# Mutating a helical minibinder against a Knr4/Smi1-like protein

The target was a Knr4/Smi1-like domain-containing protein from Bacillales: MFEFLGQALNKMYDDKKKLKTNTVLYGYLDEGRWHTHLQPPLPNEDIIRFEEESKREFPAEYKEFLSFNNGCYLFDILRIAGKDADTYKGLSIEEEGHLAFDLNTMDNLYRNKRTPTTHFIFADSLVKNAYYVIDSEMRILEIDVRTKKVINSYVDLKSFLNEILIEGKRNINDGIYYEFK

The starting design was a 68-residue minibinder: SEEKKRLADKLIDAIWELLDAGGESYRTRFDLQQFLSRLKSTEDPSDELFKAVRKVIEEARREIRERQ

The site mixed hydrophobic patches with charged residues, and the binder met it mainly through helix 2. Binder Y26, R27, R29 and F30 gathered around target Y73, L126 and F180. Binder Q33 and Q34 hydrogen-bonded to target R79 beside F101, while binder R38 formed a salt bridge with target E96. From helix 1, W16 rested on target N108 and L109.

All structures and outcomes here were computed, and none was measured experimentally. Each mutant was made from, and compared with, the best design so far, called the template.

## L19W and T28W

The pair L19W and T28W was computed to be unfavorable. L19 in helix 1 had only grazed target L109, as T28 in helix 2 had target K181. Tryptophans may have been too bulky for these margins, but the mutant had no reliable pose in which to check.

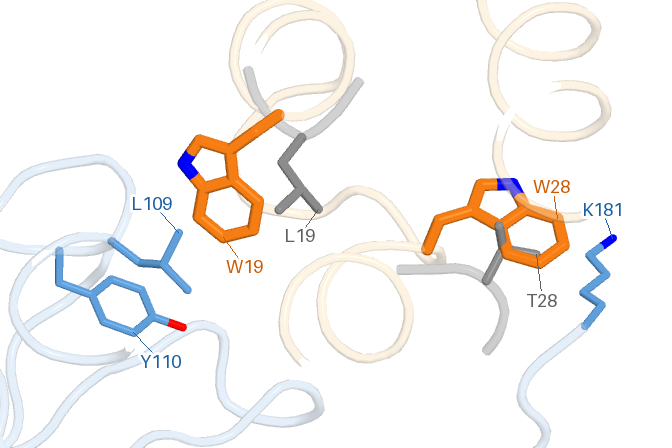
L19W and T28W are shown with old side chains in gray, new ones in orange, and target L109, Y110 and K181 in blue. Each close-up shows one of several predicted models, with close polar atoms joined by dashes; the text goes by what most predictions agree on, which may be fewer bonds.

## R27M, Q33Y and R38N

Together, R27M, Q33Y and R38N in helix 2 were computed to be unfavorable. Methionine removed a positive charge near target R33, which might have helped. However, asparagine could not keep the salt bridge to target E96, and tyrosine replaced the amide bonded to target R79. The new contacts were uncertain.

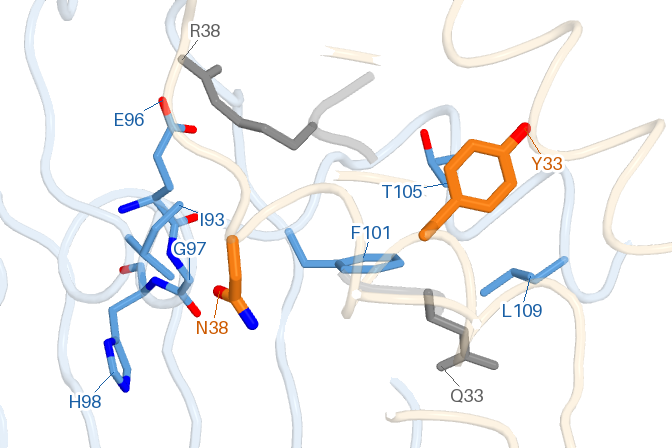
Q33Y and R38N are overlaid on the template's pose near target E96, F101 and L109.

## Y26R, F30Y and T42V

The combination of Y26R, F30Y and T42V was computed to be favorable and became the template. Y26 had lain against target F180; the longer arginine kept that contact, reached target L126 and V127, and hydrogen-bonded to the L126 backbone. Y30 retained the packing on target Y73 and L126, though not on R79.

In the loop after helix 2, V42 met target Y88, whereas threonine had lacked a steady partner. Binder R27 also gained a salt bridge with target E31. Better contact at both ends of the helix probably helped, although no single mutation could be credited.

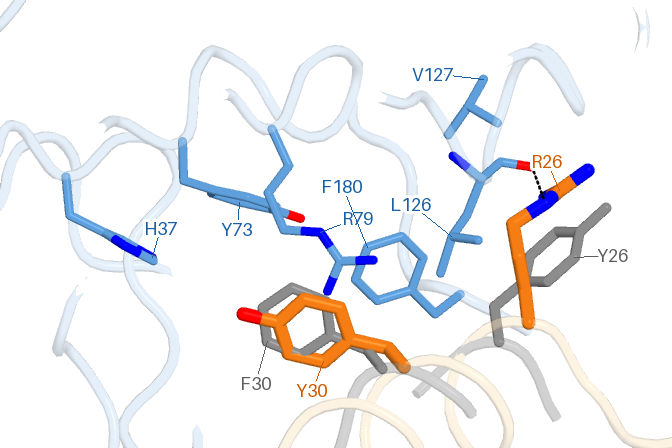
Y26R and F30Y appear with target Y73, R79, L126, V127 and F180.

## R27Y, S37M and K40H

Introducing R27Y, S37M and K40H along helix 2 was computed to be strongly unfavorable. R27 had paired with target E31, S37 had touched target F101, and K40 had hydrogen-bonded to target T105. No dependable pose emerged, so the lost charge pair and crowding at position 37 were only possible causes.

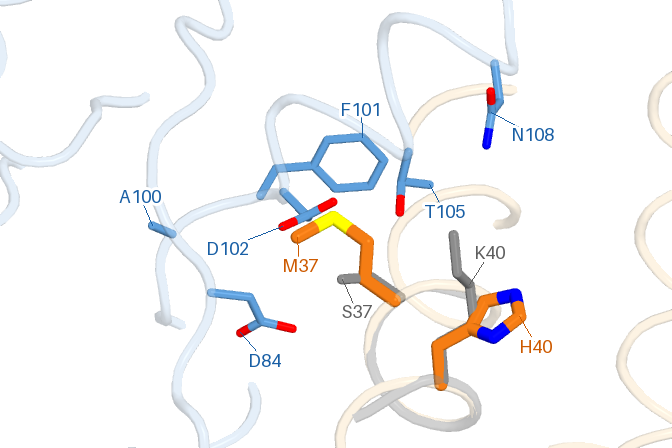
S37M and K40H are overlaid on the template's pose beside target D84, F101 and T105.

## L19H, R26D and R29V

The mutant carrying L19H, R26D and R29V was computed to be markedly unfavorable, and its placement was uncertain. L19 and R29 had merely brushed target L109 and L126, respectively. R26 had more to lose: a short, negative aspartate could neither donate its hydrogen bond to the target backbone nor easily cover the same hydrophobic patch.

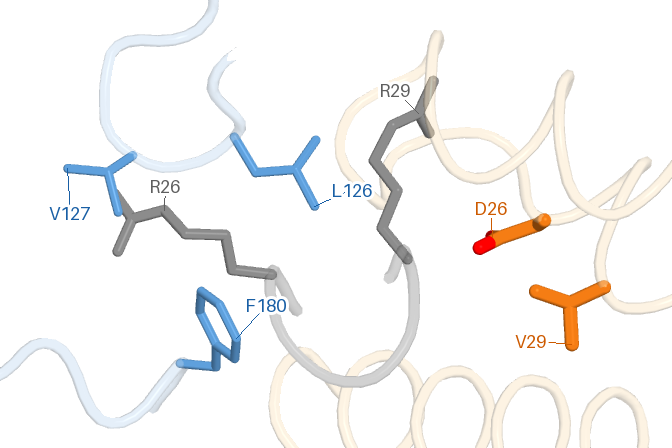
R26D and R29V are superimposed on the template's pose near target L126, V127 and F180.

## R26Q and Q34I

R26Q with Q34I was computed to be unfavorable. The binder shifted, with Q26 lying against target R33 and hydrogen-bonding to target H98 and the backbone of target W34. I34 touched target L126 in place of the glutamine's bond to R79. Binder Y30 gained a bond to the target L126 backbone, but this apparently did not repay the loss of the R27 salt bridge and of packing by binder L36 and S37.

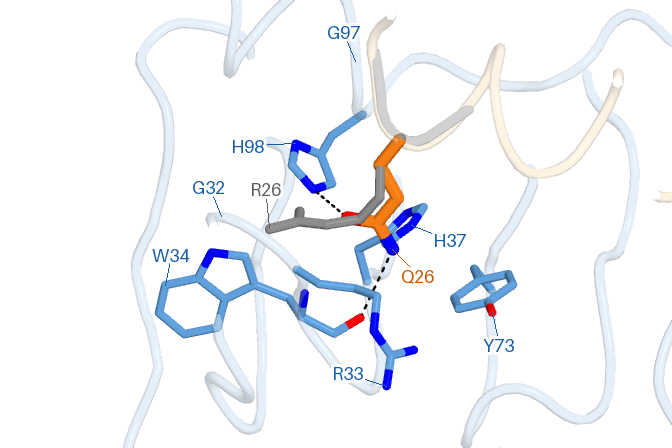
R26Q is shown near target R33, W34 and H98, with the template laid onto the mutant's pose.

## Y30W and S41L

The enlargements Y30W and S41L were computed to be unfavorable. Y30 had fitted against target Y73 and L126, while S41, at the end of helix 2, had hydrogen-bonded to target D84 beside Y88. Leucine lacked the hydroxyl for that bond, and tryptophan may have fitted poorly, though neither could be placed reliably.

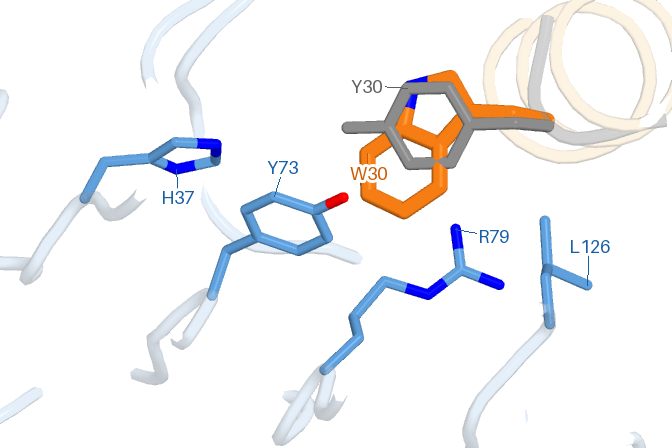
Y30W is drawn among target H37, Y73, R79 and L126.

## R26V and Q33M

Pairing R26V with Q33M was computed to be strongly unfavorable. The old side chains had each combined packing with a hydrogen bond, R26 to the target L126 backbone and Q33 to target R79. Their nonpolar replacements presumably gave up both bonds, and no clear binding mode was found.

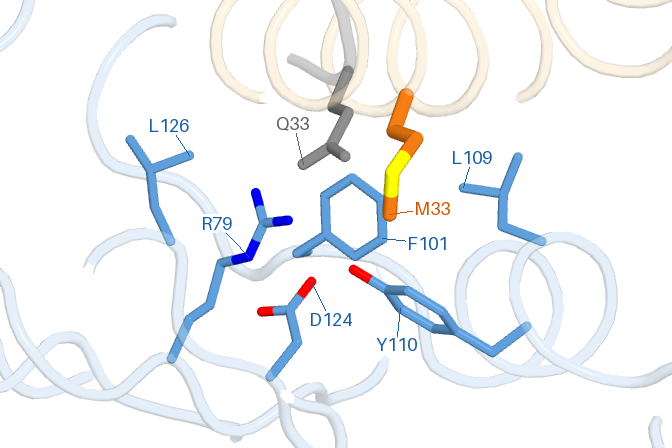
Q33M appears with target R79, F101 and L109.

## Q33Y and K40N

Q33Y plus K40N was computed to be unfavorable. Q33 had lain against target F101 and L109 while bonding to R79, an arrangement a rigid ring might not reproduce. Asparagine may also have fallen short of target T105, the lysine's partner. The pose was too uncertain to separate these explanations.

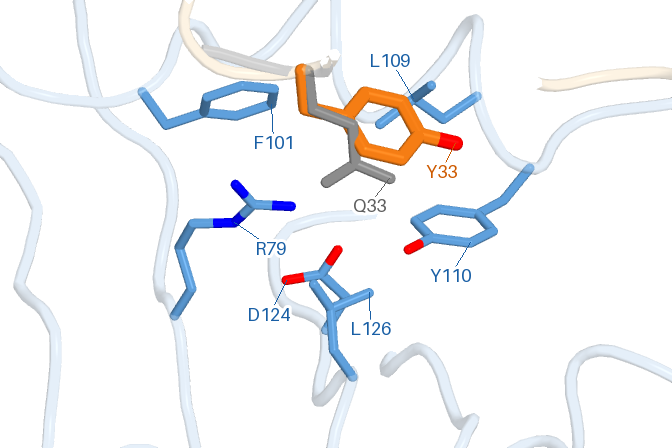
Q33Y is overlaid on the template's pose beside target R79, F101 and L109.

## R26Y, Q33M and Q34N

The triple mutation R26Y, Q33M and Q34N was computed to be highly unfavorable, with no trustworthy pose. It restored the starting tyrosine, which had made fewer contacts than R26, and altered both glutamines bonded to target R79. Asparagine kept an amide, but perhaps without enough reach.

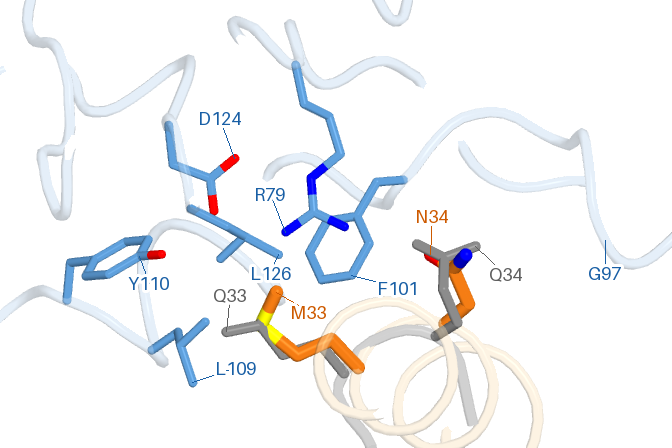
Q33M and Q34N are shown with target R79, G97, F101 and L109.

## Q33M and Q34M

Combining Q33M and Q34M was computed to be strongly unfavorable. Methionine resembles glutamine in length but is a poor hydrogen-bond acceptor, so target R79 probably lost both partners. Although the mutant could not be positioned with confidence, the result suggested a need for polarity in at least one of these positions.

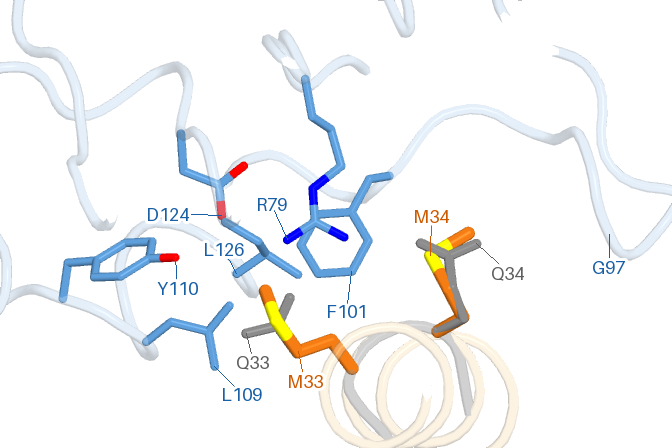
Q33M and Q34M are superimposed on the template's pose near target R79, F101 and L109.

## W16I and R27M

W16I together with R27M was computed to be markedly unfavorable. Isoleucine removed the aromatic ring that had covered target N108 and L109, and methionine removed the charge that had paired with target E31. Either loss could have mattered, and the new contacts remained unresolved.

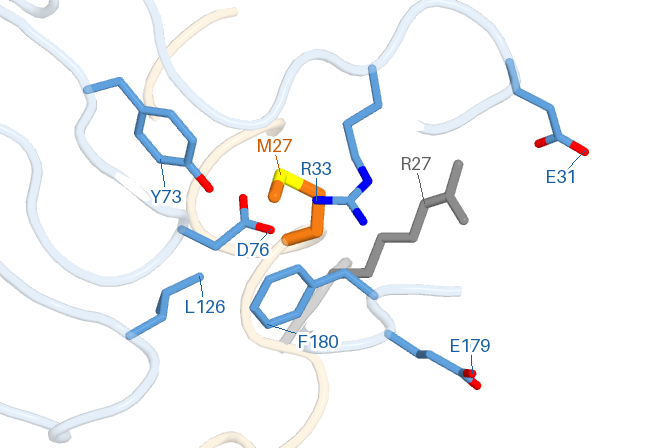
R27M is drawn with target E31, R33, E179 and F180.

## W16F and Q34R

W16F together with Q34R was computed to be strongly favorable, and this mutant became the template. R34 gave up the glutamine's bond to target R79, instead lying against target F101 and bonding to the L99 backbone. Arginine's length and hydrogen-bond donors plausibly suited the carbonyls of this loop, while binder Q33 remained to serve target R79.

Binder R26 also gained bonds to the backbone of target E179 and F180, although binder S37 lost its packing on target F101. F16 only skimmed target N108 and L109, so its contacts offered no explanation for the gain.

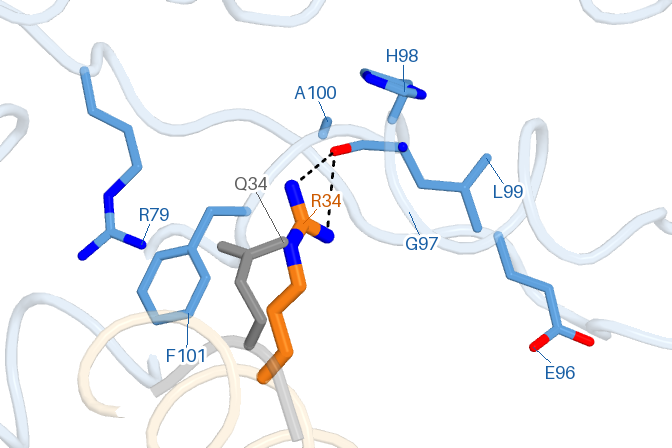
Q34R appears with target R79, L99, A100 and F101.

## R26Y, Y30F and S37Q

The set R26Y, Y30F and S37Q was computed to be unfavorable. Q37 exchanged serine's bond to target T105 for bonds to target D84, Y88 and the backbone of A100 and D102, and F30 packed much as tyrosine had. However, binder positions 26 and 27 lost their bonds to the target backbone at E179 and F180, which may have outweighed the new network.

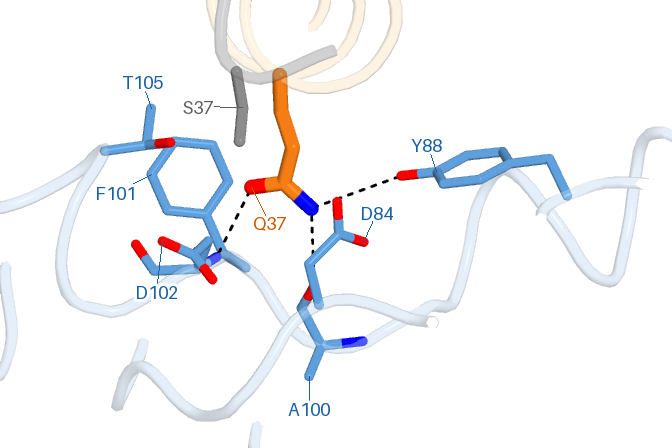
S37Q is shown among target D84, Y88, A100, D102 and T105.

## K40Q and E43K

K40Q with E43K was computed to be strongly favorable and was carried forward as the template. K40 had by then made only glancing contact with target N108, whereas Q40 hydrogen-bonded to both T105 and N108. In the binder's loop, E43 had lacked a stable partner; K43 formed a salt bridge and a backbone-to-backbone bond with target D86.

The charge reversal probably suited this acidic target loop, though its effect was not isolated. Binder R34 also traded packing on target F101 for bonds to target Y88 and the A100 backbone.

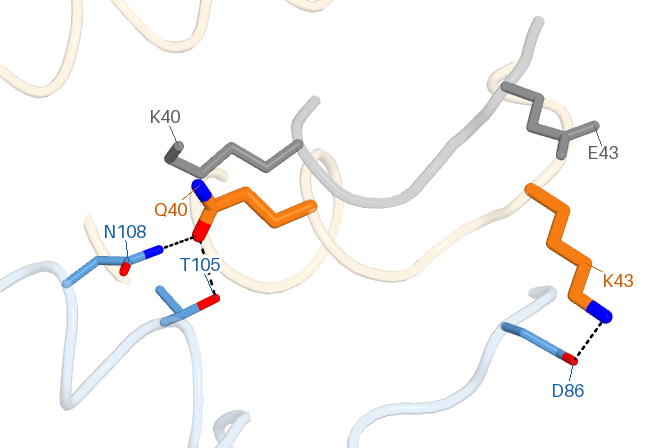
K40Q and E43K are drawn with target D86, T105 and N108.

## R26Y and S37Q

Applied with Y30 retained, R26Y and S37Q were computed to be strongly unfavorable. Y26 kept the hydrophobic packing but lost the bond to the target E179 backbone. S37 had already reached target D84 and D102, so glutamine added little beyond a bond to the target A100 backbone. Binder R34 lost its own bonds to target A100 and Y88, suggesting competition between the two side chains, and binder F16 lost its packing on target N108.

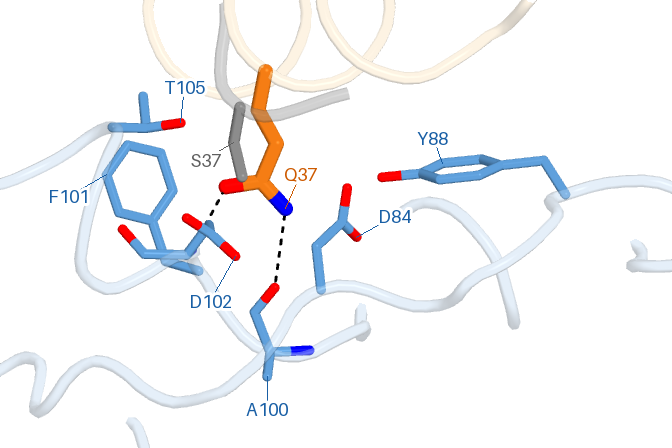
S37Q appears beside target D84, Y88, A100, F101 and D102.

## The final design and what the target favors

The best design was the K40Q and E43K mutant, which also carried W16F, Y26R, F30Y, Q34R and T42V: SEEKKRLADKLIDAIFELLDAGGESRRTRYDLQRFLSRLQSVKDPSDELFKAVRKVIEEARREIRERQ

It was computed to be far more favorable than the start, with a confidently predicted interface.

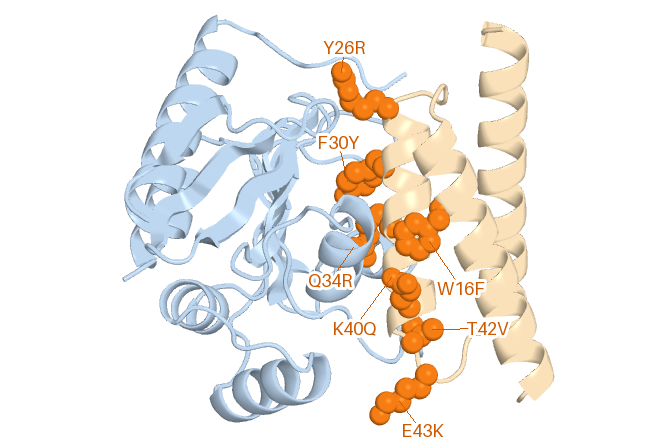
The final complex is shown with the target in pale blue, the binder in pale orange, and side chains that differ from the start as orange spheres.

The predictions favored a helix whose side chains combined packing with hydrogen bonding. At one end, that meant R26 across target L126, V127 and F180 with a bond to the nearby backbone, R27 beside it, and Y30 against target Y73. In the middle, they favored Q33 for target R79, R34 for the target backbone at L99 and A100, a small polar S37, and R38 opposite target E96. At the other end, they favored an amide at 40 for target T105 and N108, valine at 42 against target Y88, and a positive charge at 43 for target D86. Helix 1 contributed an aromatic residue at 16.

The predictions disfavored mutants that replaced R26, R27 or Q33, or enlarged Y30, S37 or S41, although these changes always came with others. Extra hydrogen bonds at one position were not enough when established ones elsewhere were lost.